# Designing a minibinder against a TfoX family protein

The target is a TfoX family protein from Neisseriales.

Target sequence: MSRDNGFKEYILNDVLVHLGNIRARAMFSGYGIYWHDAFVALIAEGELYAKANADLKVKYSALGCHPFSYAKSDGKITEMNYMSVDEASLEDPRMIKARFEEALDVALQAPKKPSRKINKKPKLK

Starting binder sequence: PSEAEKRMHLRLALIAFDREARRRGISLEEFKRRNSELVRRLGEAYRRGDLEAIFDIGNEAVQ

A model of the two together, with the target as the first chain:
Amino acid sequence: MSRDNGFKEYILNDVLVHLGNIRARAMFSGYGIYWHDAFVALIAEGELYAKANADLKVKYSALGCHPFSYAKSDGKITEMNYMSVDEASLEDPRMIKARFEEALDVALQAPKKPSRKINKKPKLK
Amino acid sequence: PSEAEKRMHLRLALIAFDREARRRGISLEEFKRRNSELVRRLGEAYRRGDLEAIFDIGNEAVQ
């Protein structure tokens, strides 16, 4: 049985069923997930990973989650800015929504200085 | 999109290229040489910030 296909159906039809405006598309041997047209998560190797900035990587590492990483042909590991989603979040609609809201915030923010404190409004619209 | 977002999408597509090269038993360099049109299109998509096109190109690489 395909790991990614069956898991993708579980994620889309069960875990994320309450989130509107979710779109998945095939991504290599997994899937990319968009929420409100922002790329916020990916499915790879039977796991869901949500976009995470440095602070979120620290938070979720402390909770036992791990980053999406890729072992290159030379054996070196490349770590991506996506953190695995814990089972409790997969089973609780409110937790998974909160997790995806964090990922969306990361996806919509420019990766730069906190100019929002200086500017009157966010520029992501 | 931000430069960081563009780079992240590019890295994911390059991972797809490397995985496919590994599956074929060739180096990433050889894969890029054999698939120069995909590489050219990836660079163009990156330059224009077309994140959807970057993913489309990665998907083409893995068939």
């Amino acid at each position: 049985m395909s790991r990614d296909n069956g898991f993708k159906e579980y994620i889309l039809n069960d875990v994320l069923v309450h989130l509107g405006n979710i779109r998945a598309r095939a991504m290599f041997s997994g899937y990319g997930i968009y929420w409100h047209d922002a790329f916020v998560a990916l499915i790879a190797e039977g796991e869901l990973y949500a976009k995470a900035n440095a602070d979120l990587k620290v938070k979720y590492s402390a909770l036992g989650c791990h980053p999406f990483s890729y072992a290159k042909s030379d054996g070196k590991i490349t770590e991506m800015n996506y953190m695995s989603v814990d089972e409790a979040s997969l089973e609780d609609p409110r937790m998974i929504k909160a997790r995806f809201e964090e990922a969306l915030d990361v996806a919509l923010q420019a990766p730069k200085k906190p100019s929002r404190k200086i500017n009157k409004k966010p520029k992501l619209k | 999109p931000s430069e960081a977002e563009k780079r992240m999408h590019l890295r994911l597509a390059l991972i797809a290229f490397d995985r496919e090269a590994r599956r074929r038993g060739i180096s990433l360099e050889e894969f890029k040489r054999r698939n120069s049109e995909l590489v050219r299109r990836l660079g163009e998509a990156y330059r224009r910030g077309d994140l959807e096109a970057i993913f489309d190109i990665g998907n083409e690489a893995v068939q």

All structures and outcomes here are computed rather than measured, with each change's effect inferred from how a model rates the predicted interface.

Design 1. The first replacement is D56S, in the binder's helix 4. The starting design has no reliable placement on the target, so D56 has no assignable contacts. The change is predicted to be neutral. The binder remains unplaced, so this says little about position 56, and the starting design stays the running best.

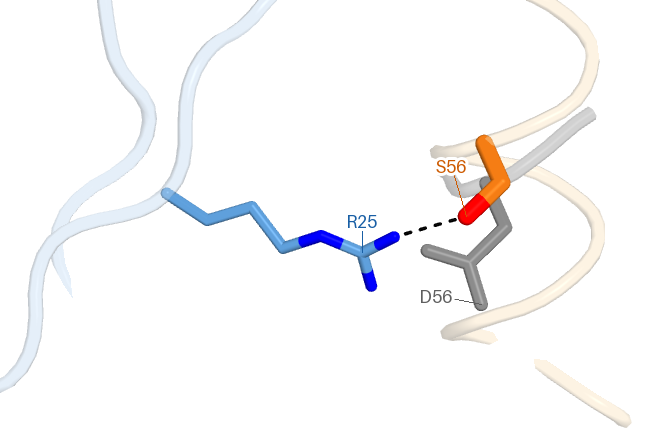
Binder replacement D56S near target R25, with the old side chain gray, the new one orange and target residues blue. Dashes in these pictures mark polar contacts in a single prediction; the description keeps to bonds found in a majority of the models.

Design 2. L12I in helix 1 is combined with N59S in helix 4, again with no dependable contacts for the old residues. The pair underperforms in silico and is dropped. The binding mode is still uncertain, so contacts cannot explain the loss or assign it to either replacement.

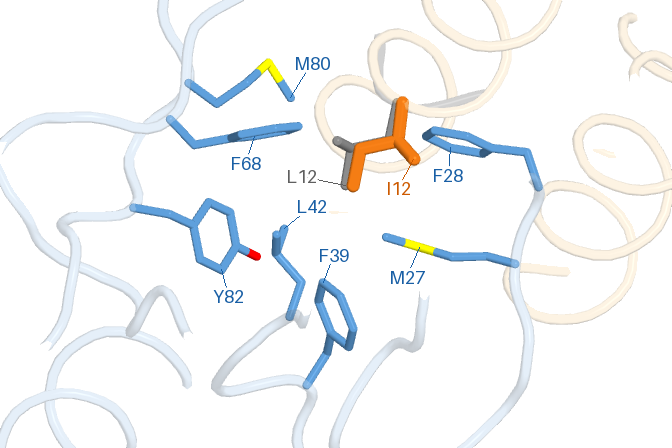
Binder replacement L12I, with target M27, F28, F39, L42, F68, M80 and Y82.

Design 3. A16R puts a long, positive side chain in place of a small helix 1 residue whose partners are undefined. It is predicted to be deleterious and is not kept. The model again settles on no placement, leaving the cause open.

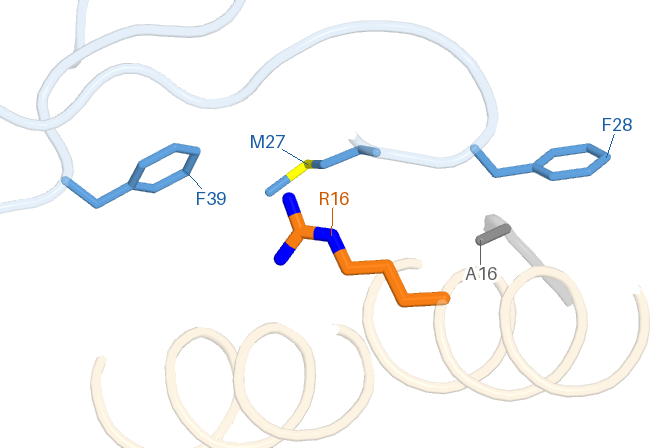
Binder replacement A16R, with target M27, F28 and F39.

Design 4. R11Q removes a charge from helix 1, and F55L trims an aromatic residue in helix 4. Neither old residue has trustworthy contacts. This design outperforms the start in silico and becomes the running best. The binder now has a defined position, with Q11 against target M80 and L55 against target R25 and M27. Glutamine may suit the methionine better than a charged arginine, or leucine may fit more easily than a rigid ring, but the two effects cannot be separated.

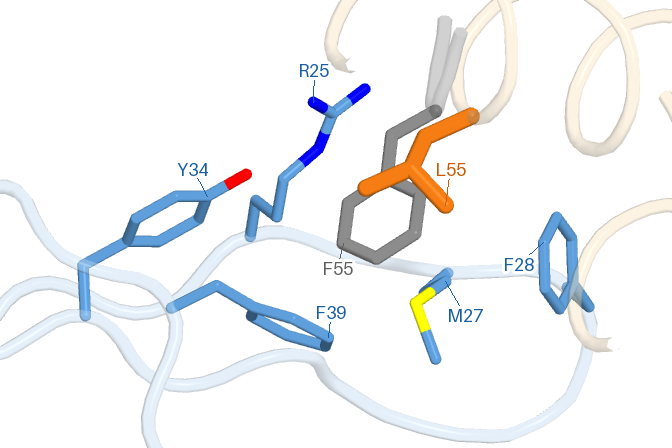
Binder replacement F55L, with target R25, M27, F28, Y34 and F39.

Design 5. N59F replaces an asparagine that hydrogen-bonds to the backbone of target A26 and F28 and also lies against F28. Predicted affinity falls, and N59 stays. The model can no longer place the binder with confidence. A phenylalanine side chain cannot make those hydrogen bonds, which suggests that they help fix the binder's position.

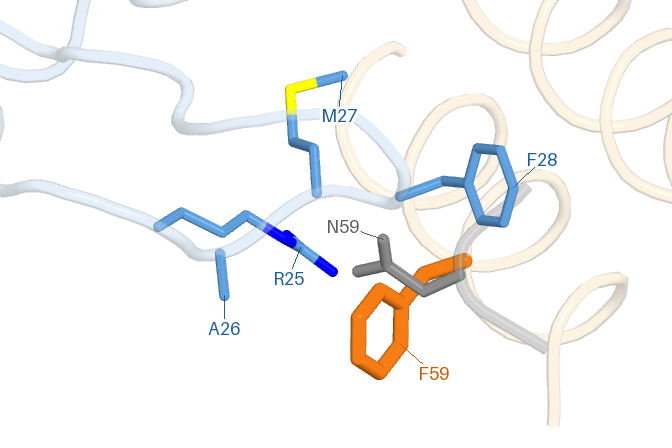
Binder replacement N59F, with target R25, A26, M27 and F28.

Design 6. M8D, in helix 1, exchanges a methionine resting on target M80, N81 and Y82 for a short acidic residue. The result is far superior by the score and becomes the running best. D8 still touches Y82 and now hydrogen-bonds to it. Farther along the helix, binder I15 meets target M80, and the backbone of binder R19 bonds to target Y70. A directional bond to the tyrosine probably seats the helix more precisely than a flexible methionine can.

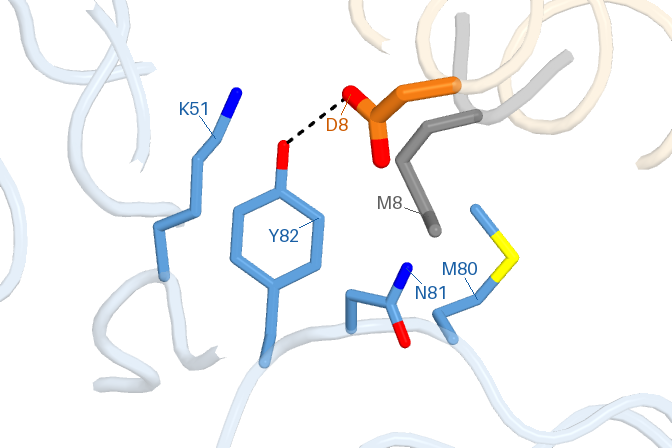
Binder replacement M8D, with target K51, M80, N81 and Y82.

Design 7. E5H alters a glutamate near the start of helix 1 that forms a salt bridge with target K51. The design is inferior by the score and is set aside. H5 instead touches target A107 and bonds to its backbone. Binder E52 gains contact with target Y34 but loses its salt bridge to R23, while binder D18 and R19 lose hydrogen bonds to target S73 and Y70, respectively. Removing the negative charge seems to shift the whole binder.

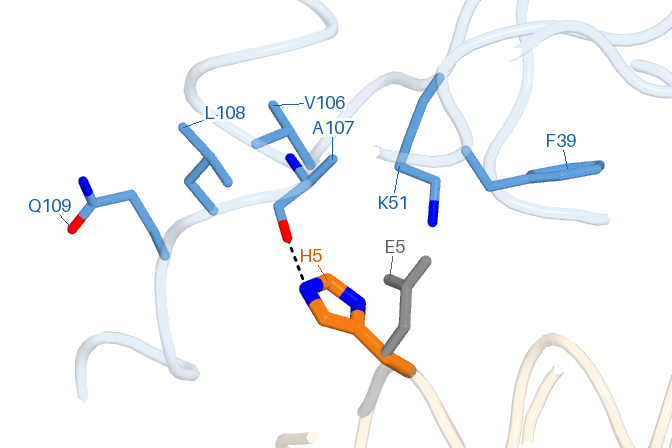
Binder replacement E5H, with target F39, K51 and V106 through Q109.

Design 8. D8V puts a branched, nonpolar residue where aspartate touches and hydrogen-bonds to target Y82. Predicted affinity falls sharply, so D8 is retained. V8 contacts target F39, M80 and Y82 but offers no hydrogen bond. Binder L12 moves from target F28 to M27, and binder R19 reaches F28, while I15 and L55 lose target M80 and F39, respectively. Both methionine and valine trail aspartate here, so the site appears to favor a polar partner for Y82 over broader hydrophobic contact.

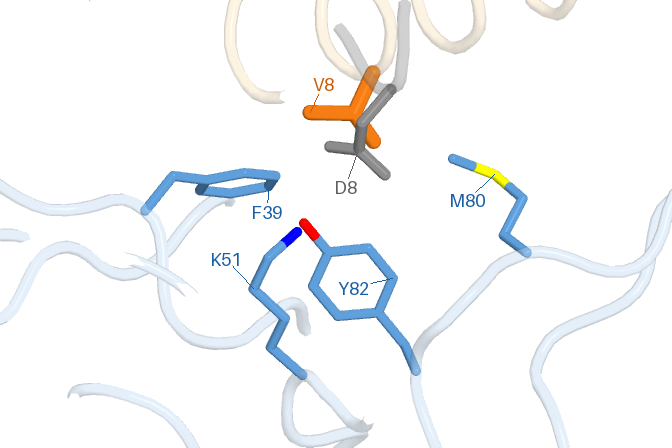
Binder replacement D8V, with target F39, K51, M80 and Y82.

Design 9. D56M and N59T change two polar residues of helix 4. D56 forms a salt bridge with target R25, and N59 bonds to the backbone of target A26 and F28. The pair is predicted to be strongly deleterious and is discarded. M56 finds no lasting partner, T59 only grazes target A26, M27 and F28, and binder L55 leaves R25. Losing both polar anchors probably loosens the helix, though the share of each is unknown.

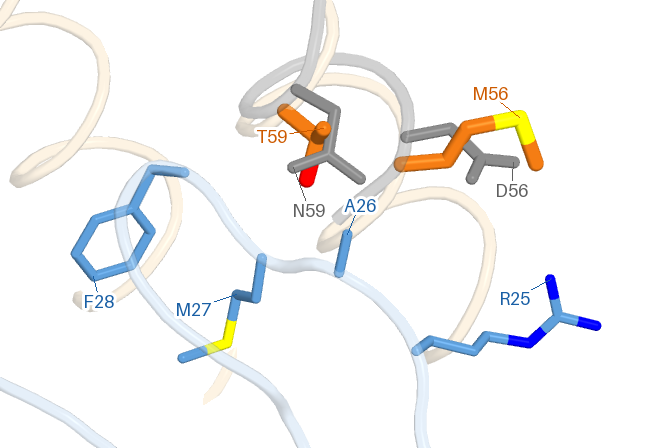
Binder replacements N59T and D56M, with target R25, A26, M27 and F28.

Design 10. A16I and D18E both enlarge helix 1 residues. A16 sits against target F28, while D18 touches target Y70 and hydrogen-bonds to Y70 and to both the side chain and backbone of S73. The design underperforms by a wide margin in silico and is dropped. I16 reaches target M27 as well as F28, but binder L12 loses F28, and E18 keeps only the bond to the S73 backbone. Isoleucine may crowd its neighbor, glutamate may be too long for the hydrogen-bond network, or both.

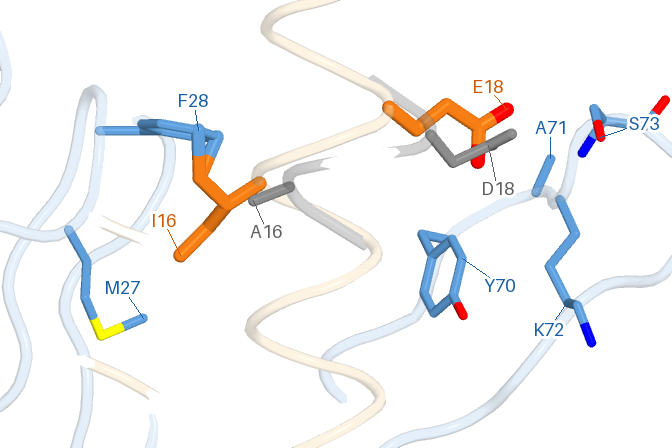
Binder replacements D18E and A16I, with target M27, F28 and Y70 through S73.

Design 11. L55Y is paired with N59D. L55 lies against target R25, M27 and F39, and N59 bonds to the backbone of target A26 and F28. The result is far inferior by the score, and neither is kept. Y55 trades F39 for contact and a hydrogen bond with target Y34, while D59 bonds only to F28. Binder E5 moves from target K51 to F39, D8 takes over M80 from I15, and E52 loses its bridge to target R23. Aspartate lacks asparagine's hydrogen-bond donor, which could explain the missing A26 bond, but tyrosine's bulk may also contribute.

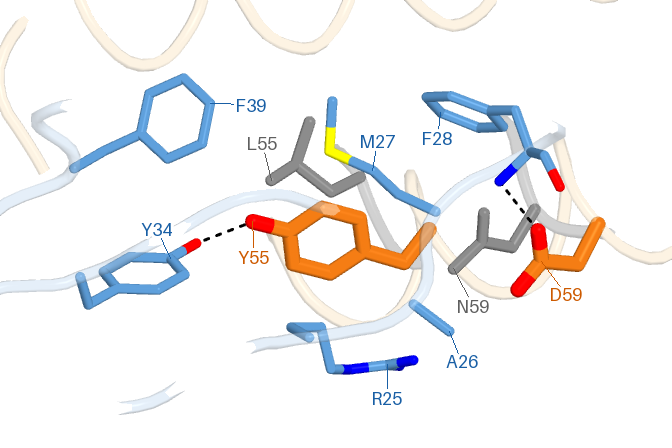
Binder replacements L55Y and N59D, with target R25 through F28, Y34 and F39.

Design 12. A13L lengthens a helix 1 residue that only brushes target F28. It is predicted to be beneficial and is carried forward into the running best. L13 now rests against the F28 ring. Binder E5 leaves target K51 to touch F39 and bond to its backbone, D8 takes over target M80 from I15, and L55 loses F39. Similar shifts occur in design 11, so the likelier source of the gain is leucine covering aromatic surface that alanine scarcely reaches.

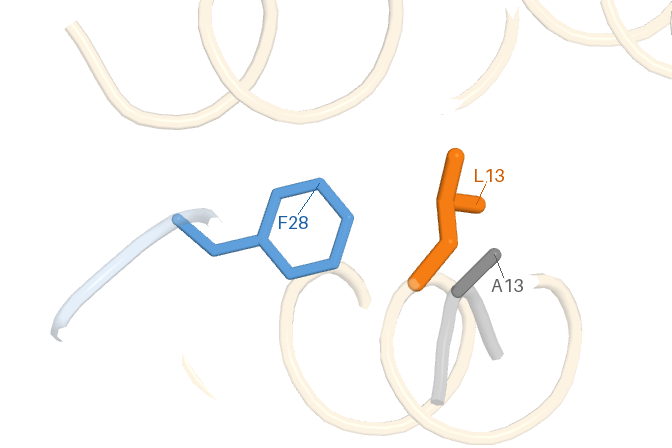
Binder replacement A13L, with target F28.

Design 13. D18Y replaces the aspartate that touches and hydrogen-bonds to target Y70 and also bonds to the S73 backbone. Predicted affinity falls, and D18 stays. Y18 spreads over target Y70, K72 and S73 and bonds to S73, but no longer to Y70. Binder R19 loses its bonds to target S29 and Y70, and Q11 loses target T78. The large ring probably makes its contacts at its neighbors' expense.

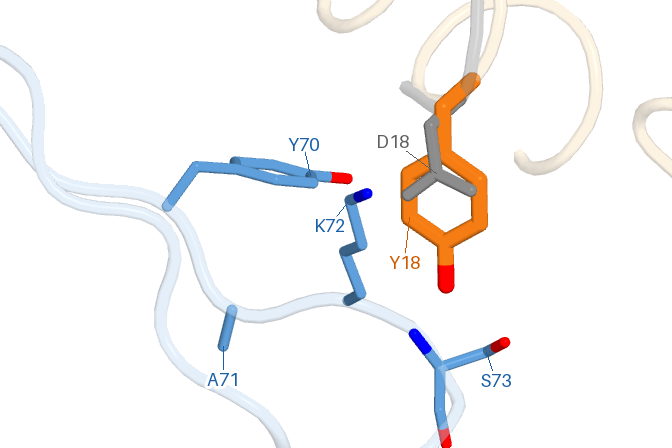
Binder replacement D18Y, with target Y70, A71, K72 and S73.

Design 14. A16W places the largest side chain where alanine meets target F28. It underperforms in silico and is not adopted. W16 still contacts only F28, while binder N59 shifts its packing from F28 to target A26 and binder R19 loses its bond to target S29. Space here appears limited, which would also fit the results with arginine and isoleucine.

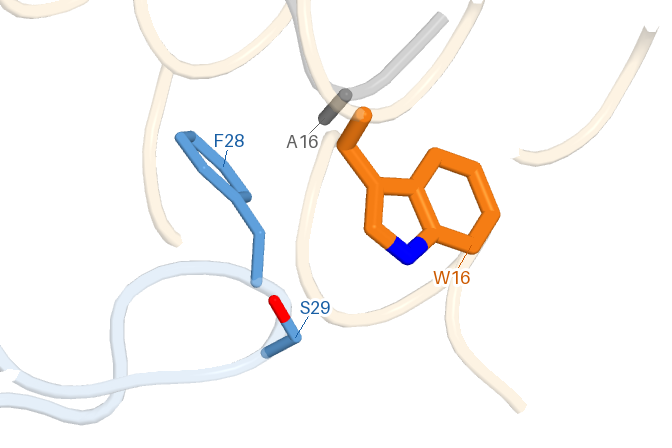
Binder replacement A16W, with target F28 and S29.

Design 15. N59E changes the asparagine that lies against target F28 and bonds to the backbone of A26 and F28. The replacement is predicted to be deleterious, so N59 remains. E59 keeps its F28 interactions and adds a salt bridge to target R3, but loses the A26 bond. Binder E52 gains contact with target R25, and L12 loses target M27. The new charge pair apparently cannot make up for an amide that both donates and accepts hydrogen bonds.

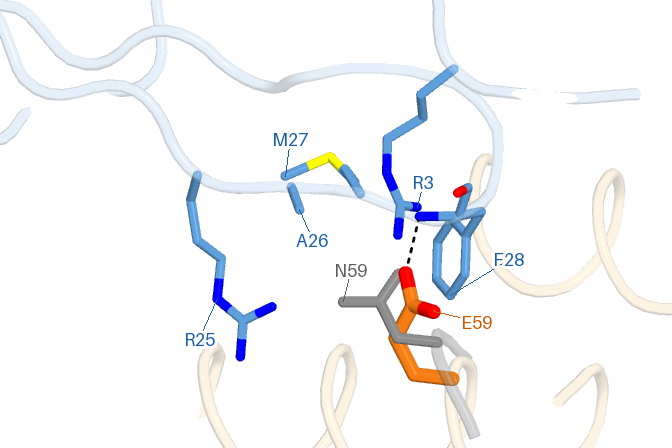
Binder replacement N59E, with target R3 and R25 through F28.

Design 16. R22I in helix 1 is combined with N59M. R22 bonds to the backbone of target A71 and K72, and both touches and bonds to S73. N59 lies on target F28 and bonds to the A26 and F28 backbone. Predicted affinity drops steeply, and the pair is discarded. I22 and M59 merely rest on S73 and F28, respectively, and binder L12 loses target M27, F28 and F68. Removing the hydrogen bonds at both sites probably unseats the hydrophobic center, though neither replacement can be singled out.

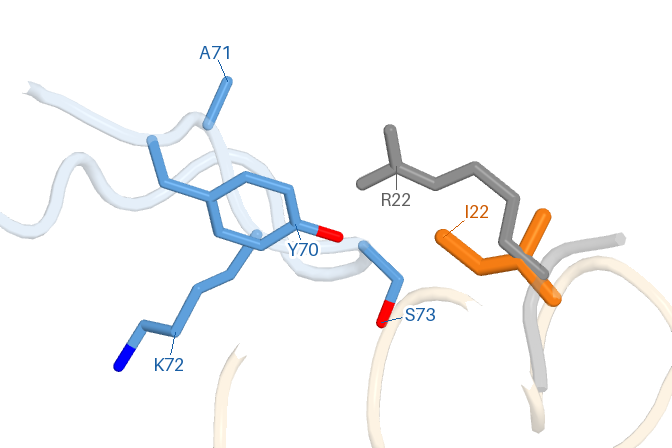
Binder replacement R22I, with target Y70, A71, K72 and S73.

The overall best is design 12, which carries M8D, R11Q, A13L and F55L. It is far superior to the start by the score, and its interface is predicted with confidence.

Final binder sequence: PSEAEKRDHLQLLLIAFDREARRRGISLEEFKRRNSELVRRLGEAYRRGDLEAILDIGNEAVQ

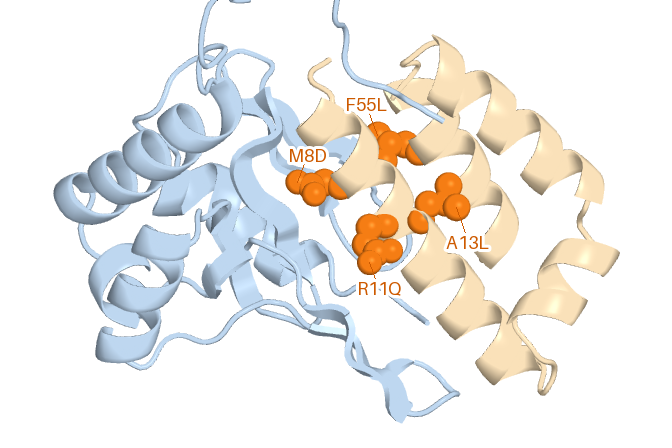
The final complex, with the target pale blue, the binder pale orange and side chains that differ from the start as orange spheres.

The predictions favor a binder whose helices 1 and 4 cover the target's hydrophobic patch around M27 and F28. Binder L12 is central, contacting those residues along with target F39, L42, F68 and M80. Binder L13, A16, L55 and V62 surround F28. Leucine is favored over alanine at 13, whereas 16 does best small. Q11 and L55 are supported as a pair.

Around this patch, the predictions favor well-fitted polar side chains. On helix 1, E5 bonds to the target's F39 backbone, H9 to target Y34, and D8 to target Y82 and K51. Binder D18, R19 and R22 hold the target's Y70 to S73 stretch, and R19 also reaches target S29 and E45. On helix 4, acidic E52 and D56 meet the target's R23 and R25 patch, while the N59 amide bonds to the A26 and F28 backbone.

The predictions disfavor nonpolar residues at binder position 8, histidine at 5, added bulk at 16 or 18, and every tested departure from asparagine at 59, although several of these were tried only in pairs. Extra contact area generally does not pay when it costs an established hydrogen bond.